# Antibody Fv mutants against a Variovorax glutathione peroxidase

Target, glutathione peroxidase from Variovorax: MTEETTRPPLPDHLSTDARSPHHVAAVFEFPIGIRFNGKERLDVEEYCISEGWIKVPAGKAVDRKGYPLLLKLKGTVEAYYR

Starting Fv, numbered sequentially along each chain: VH: QVQLQESGPGLVKPSETLSLTCTVSGFSSDDYNIHWVRQAPGKGLEWLGVIYHDESTEYNTPFTSRLTISVDTSKNQFSLKLSSVTAADTAVYYCARSGYSQFAHWGQGTLVTVSS VL: EIVLTQSPDFQSVTPKEKVTITCRASQSVGNRLHWYQQKPDQSPKLLIKHAADLQSGIPSRFSGSGSGTDFTLTINSLEAEDAATYYCQQGRTGPRTFGQGTKLEIK

Structure prediction before any mutation:
């Protein structure tokens, strides 16, 4: 008997920020990969597949709470469990 | 429940290849990603690399020329090979499975001593 | 490579007191900063994931805070069993890295 549930499907819109309505804690129990315009990226903080964008840190810049300032990059997004 | 166990020889001669196995159980083939982490006696933790279910790998920069991580899915076994070892490679070697980026499951570790 | 610097390296502490350990990253890691406890001859044990999320089975006296570059692990009422070495770890980019460790002893 296994207590492990099937990996939940990765949502169309996902954020690492626990304050976001697009945060889905269950998927973060598994290794997630993001491919943007065919290339793997390790710095993605938020994505939306249907709208075709990712958000990534803007260098070393942070807001007043210490969260990275993010850039939105438009392109083709694939999300997968690695 | 997820279980990982390292095994291999405890003593390796300098210039030879260190070879370890991590045997895993309690998760499906779609769910494996196995990292190797080592700890020299009295020192901190050092990440070595990872293999994902598609068998792609990432290695820590100092080890890219010496390290190979591989899998035999028919045996639920992951292998670490580190070539050209020196005394600096003496450490406890752990295998671990990650979630997104955290390591919630670790093996018990196996000490490898590099000595003539 | 992202360097994680912990403070202090070592602290001798009295039971029931509050203990604070800090971890500073050389560049932003978002919330992908995790904390581990390691007792002698044991594997590391995950305490806090994603900066502030308490791992299942970990006592509530442990908590984490911070984001970006500055992170804190807090033990709110220290118990004797908390004597151990503590590590932070980042998983945001390429090589995963650990802090150098903080050893806590009980007075």
């Amino acid at each position: 008997m296994t207590e492990e549930t099937t990996r939940p499907p990765l949502p169309d819109h996902l954020s690492t920020d626990a304050r976001s309505p697009h945060h889905v804690a269950a998927v973060f129990e598994f290794p997630i990969g993001i491919r943007f315009n065919g290339k793997e990226r390790l710095d993605v903080e938020e994505y939306c597949i249907s709208e075709g964008w990712i958000k990534v840190p803007a260098g070393k810049a942070v807001d007043r709470k210490g969260y990275p300032l993010l850039l939105k990059l438009k392109g083709t997004v694939e999300a997968y469990y690695r | 429940q997820v279980q990982l166990q390292e095994s291999g020889p405890g003593l390796v001669k300098p210039s030879e290849t260190l070879s370890l196995t991590c045997t895993v159980s309690g998760f499906s083939s779609d769910d494996y990603n196995i990292h190797w982490v080592r700890q020299a006696p009295g020192k901190g933790l050092e990440w070595l690399g990872v293999i994902y279910h598609d068998e792609s790998t990432e290695y820590n920069t100092p080890f890219t020329s010496r390290l190979t991580i591989s899998v035999d899915t028919s045996k639920n076994q992951f292998s670490l090979k580190l070539s050209s070892v020196t005394a600096a490679d003496t450490a406890v070697y752990y295998c671990a499975r990650s979630g997104y980026s955290q390591f919630a499951h670790w093996g018990q570790g196996t000490l490898v001593t590099v000595s003539s | 490579e992202i360097v994680l610097t912990q403070s202090p390296d070592f602290q001798s502490v009295t039971p029931k007191e509050k203990v604070t350990i800090t971890c500073r990253a050389s560049q932003s890691v978002g919330n992908r900063l995790h904390w581990y406890q390691q007792k002698p001859d044991q594997s590391p044990k995950l305490l806090i994931k994603h900066a502030a999320d308490l791992q299942s089975g970990i006592p509530s006296r442990f908590s984490g805070s911070g984001s970006g570059t500055d992170f804190t692990l807090t033990i709110n009422s220290l118990e004797a069993e908390d004597a151990a070495t503590y590590y932070c770890q980042q998983g945001r980019t390429g090589p995963r890295t650990f802090g150098q460790g903080t050893k806590l002893e009980i007075k």

All structures and binding effects described here were predicted by computation, not measured.

## CDR-H3 beside target Phe28

With histidine in place of heavy-chain Gly99, predicted affinity fell relative to the starting design, the first baseline. The glycine had lightly touched target Phe28, Glu29, Phe30 and Pro31, and the mutant could not be placed reliably on the target. There was probably too little room for an imidazole ring.

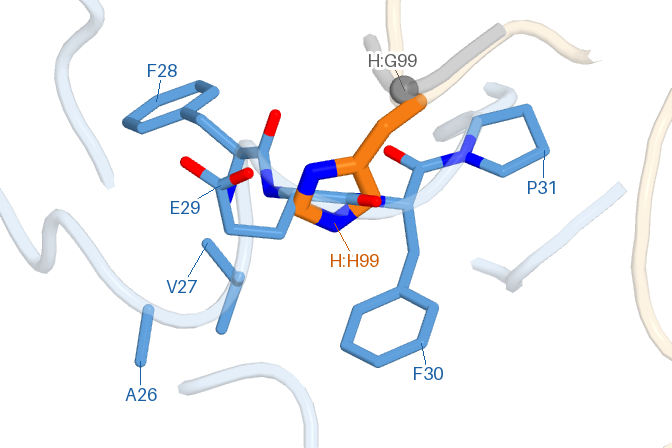
Histidine (orange) in place of heavy-chain Gly99 (gray), overlaid on the baseline pose, with target Ala26 to Pro31 (blue). Only one of the repeated predictions is pictured each time, with dashes for its possible hydrogen bonds; the text counts only contacts that most of the models share.

Modelled with the target, the mutant carrying histidine in place of heavy-chain Gln102 appeared to be a weaker binder. Glutamine had only grazed target Phe28 and Glu29, yet the mutant's binding mode was uncertain. A flexible amide may have suited this spot better than a ring.

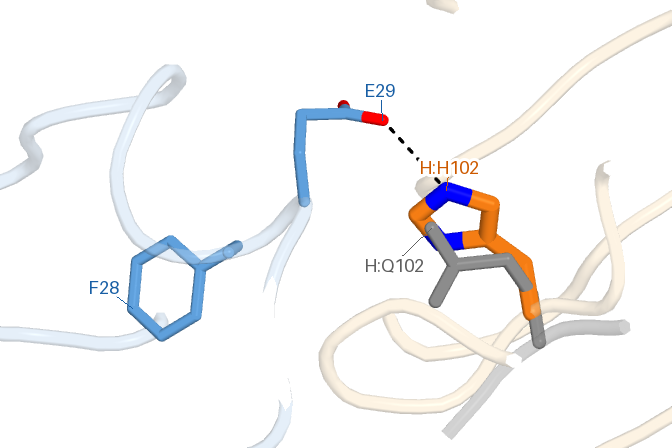
Histidine in place of heavy-chain Gln102, with target Phe28 and Glu29.

## CDR-L1 and target Glu45

The predicted effect of serine in place of light-chain Gly30 was improved binding. Glycine had merely brushed target Pro68, whereas serine packed against it and hydrogen-bonded to target Glu45. Pairing a small hydroxyl with that carboxylate apparently outweighed the loss of packing between light-chain Gln27 and target Lys60. This mutant became the baseline.

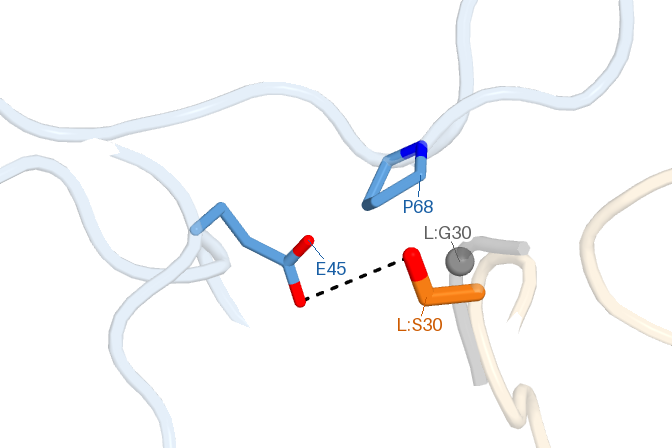
Serine in place of light-chain Gly30, with target Glu45 and Pro68.

When serine was put in place of light-chain Arg32, predicted binding went down sharply. Arginine had formed a salt bridge with target Glu45, and no dependable complex emerged for the mutant. A short, neutral side chain presumably lacked both the reach and the charge for that pairing.

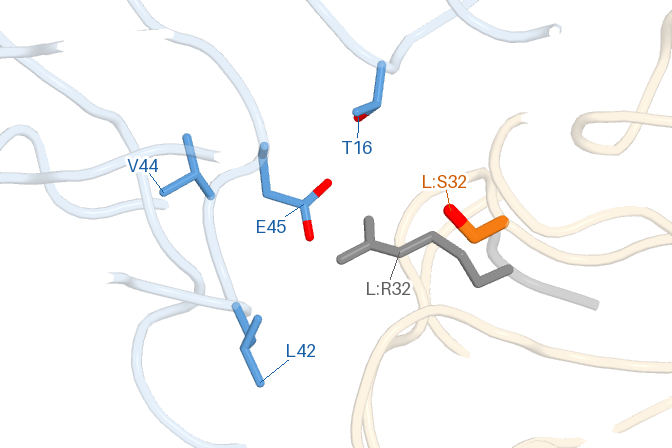
Serine in place of light-chain Arg32, with target Thr16, Leu42, Val44 and Glu45.

## Loops facing target Phe28 to Pro31 and Arg82

As for leucine in place of heavy-chain Asn33, computed binding suffered greatly. This CDR-H1 asparagine had rested against target Pro31, and the mutant's position on the target was unclear. Although leucine is similar in size and more hydrophobic, its branched end may have fitted less well than the flat, polar amide.

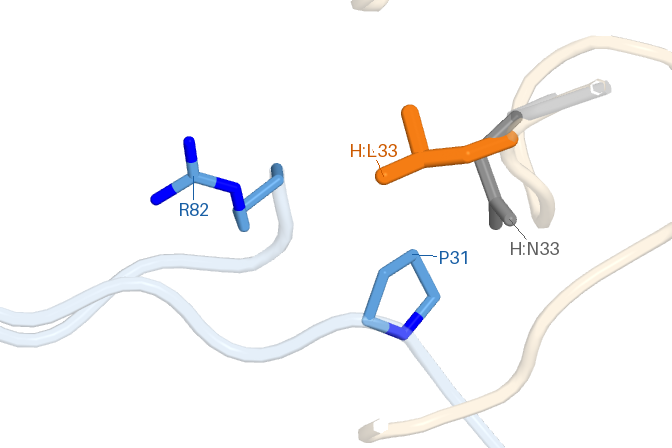
Leucine in place of heavy-chain Asn33, with target Pro31 and Arg82.

The mutant with leucine in place of light-chain His50 was predicted to bind less strongly. The histidine, in CDR-L2, had made only marginal contact with target Phe28, and the mutant gave no trustworthy arrangement to inspect. The contacts did not explain the decline.

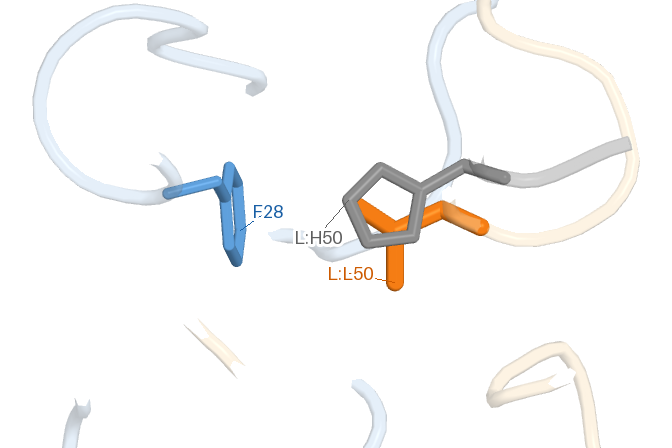
Leucine in place of light-chain His50, with target Phe28.

With arginine in place of heavy-chain Tyr52, expected affinity fell. This CDR-H2 tyrosine had both hydrogen-bonded to and packed against target Arg82, and the mutant could not be positioned with confidence. Removing the aromatic ring and bringing a positive charge near another arginine were both plausible causes.

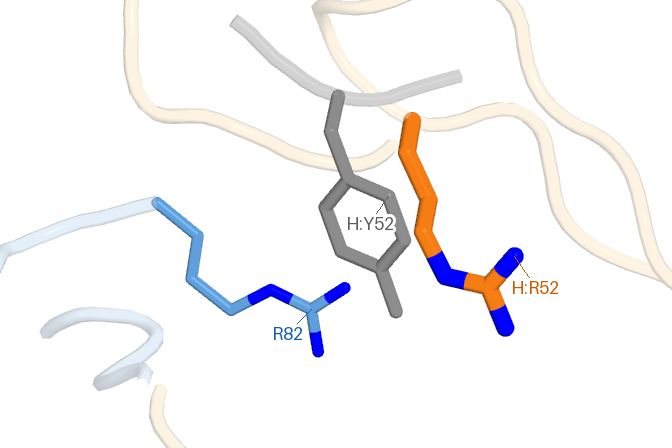
Arginine in place of heavy-chain Tyr52, with target Arg82.

Once modelled, the mutant with glutamate in place of heavy-chain Gly99 seemed a much weaker binder. Glycine's light contacts with target Phe28 to Pro31 again gave way to an ill-defined complex. Crowding could account for both histidine and glutamate here, and repulsion from target Glu29 may have added to the cost of glutamate.

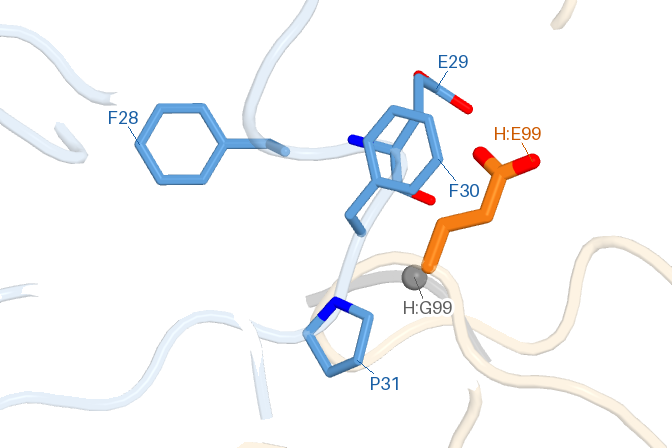
Glutamate in place of heavy-chain Gly99, overlaid on the baseline pose, with target Phe28 to Pro31.

## CDR-L1 and CDR-L3

Putting serine in place of light-chain Asn31 sent predicted binding down steeply. This CDR-L1 asparagine had hydrogen-bonded to the backbone of target Thr16, and the mutant had no reliable binding geometry. Serine can also form hydrogen bonds, but was perhaps too short to make this one.

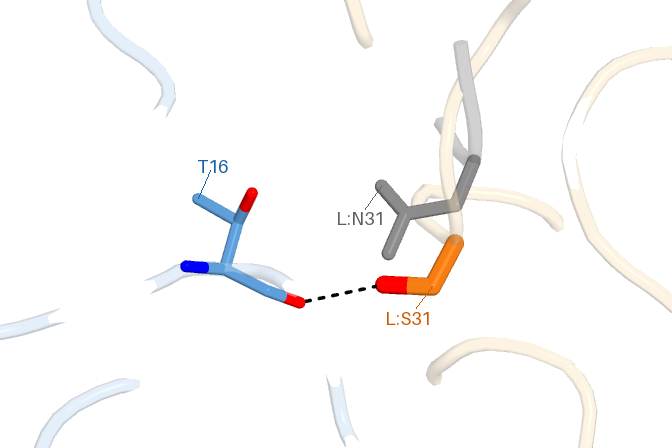
Serine in place of light-chain Asn31, with target Thr16.

In the case of leucine in place of light-chain Ser28, predicted binding improved greatly. The CDR-L1 serine had lain against target Pro68 in the starting design but had no consistent contact in the baseline. Leucine packed against target Pro57, and heavy-chain Tyr52 gained packing with target Pro31. The larger aliphatic side chain probably suited the nonpolar proline surface. The mutation was carried forward alongside light-chain Ser30.

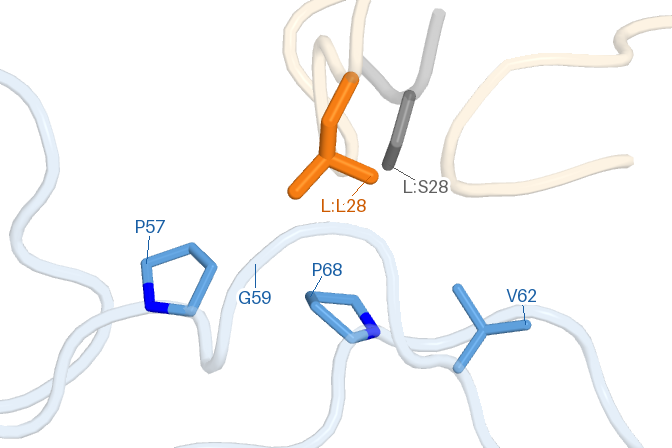
Leucine in place of light-chain Ser28, with target Pro57, Gly59, Val62 and Pro68.

The mutant with histidine in place of light-chain Arg32 was expected to bind far less strongly. It lacked the arginine that had bridged to target Glu45, and its placement was unresolved. Histidine is shorter and mostly uncharged at neutral pH, so this result, like that for serine, suggested a need for a long, positive side chain.

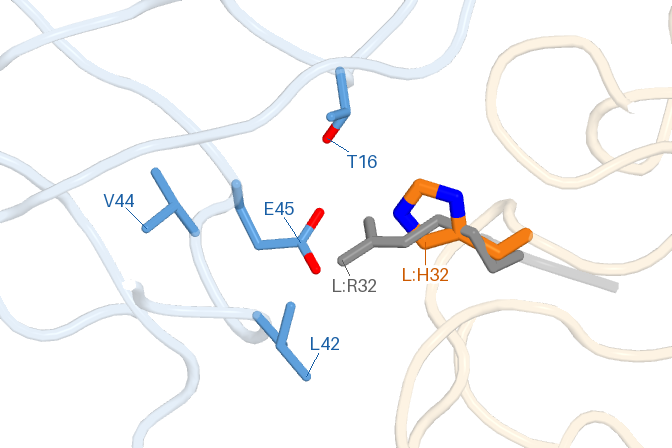
Histidine in place of light-chain Arg32, with target Thr16, Leu42, Val44 and Glu45.

The computed effect of phenylalanine in place of light-chain Arg92 was better target engagement. In the baseline, this CDR-L3 arginine had only skimmed target Leu42, Asp43 and Pro57, whereas phenylalanine packed against target Asp43. With no salt bridge to lose, a rigid ring may have filled the space more effectively. The mutation joined the baseline.

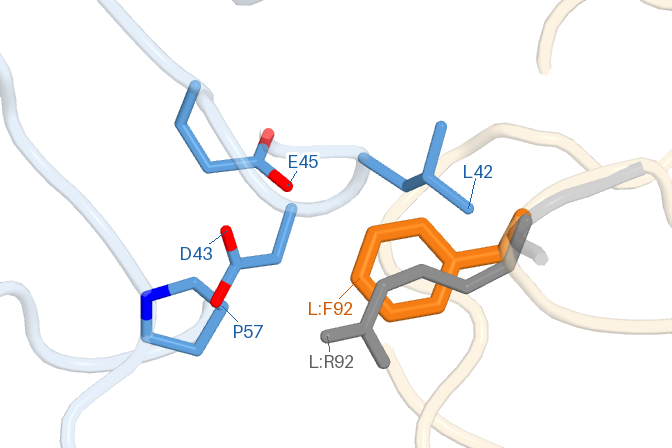
Phenylalanine in place of light-chain Arg92, with target Leu42, Asp43, Glu45 and Pro57.

When threonine was put in place of light-chain Pro95, predicted binding went up. Neither residue made a persistent target contact from this CDR-L3 position, although heavy-chain Asp30 gained a backbone hydrogen bond to target Arg7. Local contacts did not explain the gain, which may have arisen indirectly from freeing the loop of proline's constraint. This mutation was also kept.

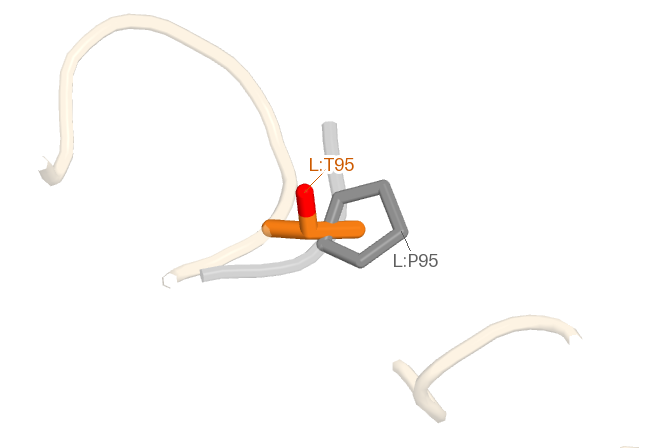
Threonine in place of light-chain Pro95, with no target residue near enough to be shown.

## Heavy-chain residues near target Phe30

With phenylalanine in place of heavy-chain Arg97, predicted affinity fell sharply. The arginine, at the base of CDR-H3, had lightly touched target Glu29 and Phe30, while phenylalanine held no stable contact. Light-chain Arg32 gained a hydrogen bond to the backbone of target Val44 and light-chain Phe92 packed against target Pro57, but heavy-chain Asp30 lost its bond to target Arg7. The arginine may have supported the loop's shape or supplied favorable charge near target Glu29.

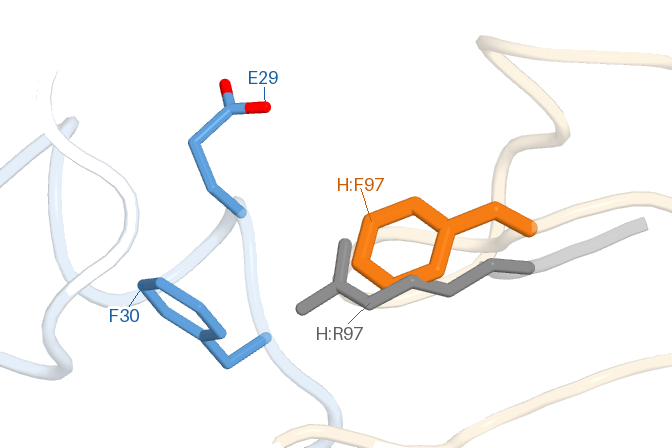
Phenylalanine in place of heavy-chain Arg97, with target Glu29 and Phe30.

In the modelled complex, the mutant with lysine in place of heavy-chain Asp31 appeared to bind more weakly. This CDR-H1 aspartate had packed against target Arg7 and Phe30, whereas lysine made a backbone hydrogen bond to target Arg7. Heavy-chain Tyr32 gained packing with target Phe30, but heavy-chain Asp30 lost its bond to target Arg7. Reversing the charge beside that arginine was probably unfavorable.

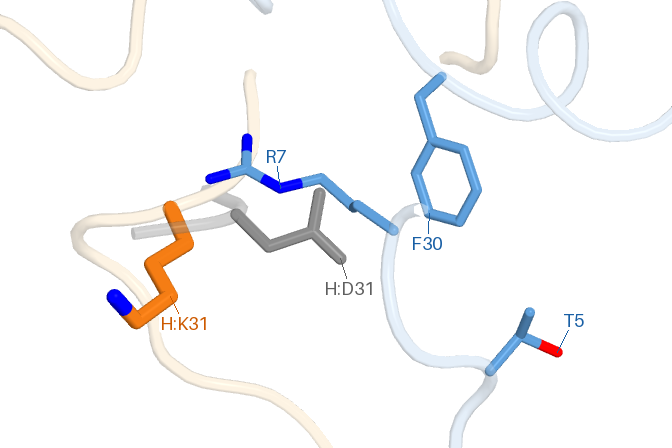
Lysine in place of heavy-chain Asp31, with target Thr5, Arg7 and Phe30.

## The whole interface

The best design carried four light-chain mutations: leucine in place of Ser28, serine in place of Gly30, phenylalanine in place of Arg92 and threonine in place of Pro95. It was predicted to bind far better than the starting design, and its interface was modelled with confidence.

Its sequence: VH: QVQLQESGPGLVKPSETLSLTCTVSGFSSDDYNIHWVRQAPGKGLEWLGVIYHDESTEYNTPFTSRLTISVDTSKNQFSLKLSSVTAADTAVYYCARSGYSQFAHWGQGTLVTVSS VL: EIVLTQSPDFQSVTPKEKVTITCRASQLVSNRLHWYQQKPDQSPKLLIKHAADLQSGIPSRFSGSGSGTDFTLTINSLEAEDAATYYCQQGFTGTRTFGQGTKLEIK

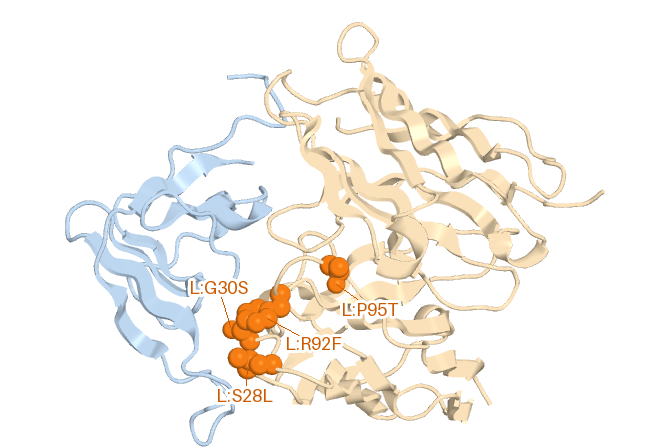
The final complex, with the target pale blue, the binder pale orange and side chains that differ from the start as orange spheres.

On the light chain, the predictions favored a nonpolar Leu28 against target Pro57 and Pro68, the hydroxyl of Ser30 and the positive charge of Arg32 at target Glu45, and the amide of Asn31 at the backbone of target Thr16. They also favored light-chain Phe92 and Thr95, although neither was among the final model's main contacts.

On the heavy chain, they favored the compact amide of Asn33 against target Pro31, an aromatic Tyr52 against target Pro31 and Arg82, an acidic Asp31 near target Arg7, and Gln102, which hydrogen-bonded to the backbone of target Phe28 in the final model.

Several other contacts were present in both the starting and final models but went untested. Heavy-chain Tyr100 packed against target Thr16, Phe28 and Ile32 and made backbone hydrogen bonds with target Phe28 and Phe30, while heavy-chain His53 engaged target Arg82. Light-chain Lys49 formed a salt bridge with target Glu29, and light-chain Ser67 and Gly68 held the target loop around Gly66.

The predictions disfavored adding bulk at heavy-chain Gly99, exchanging heavy-chain Arg97 for phenylalanine, and putting leucine at heavy-chain Asn33 or light-chain His50. They also argued against shortening light-chain Asn31 or Arg32 and against introducing positive charge beside target Arg7 or Arg82.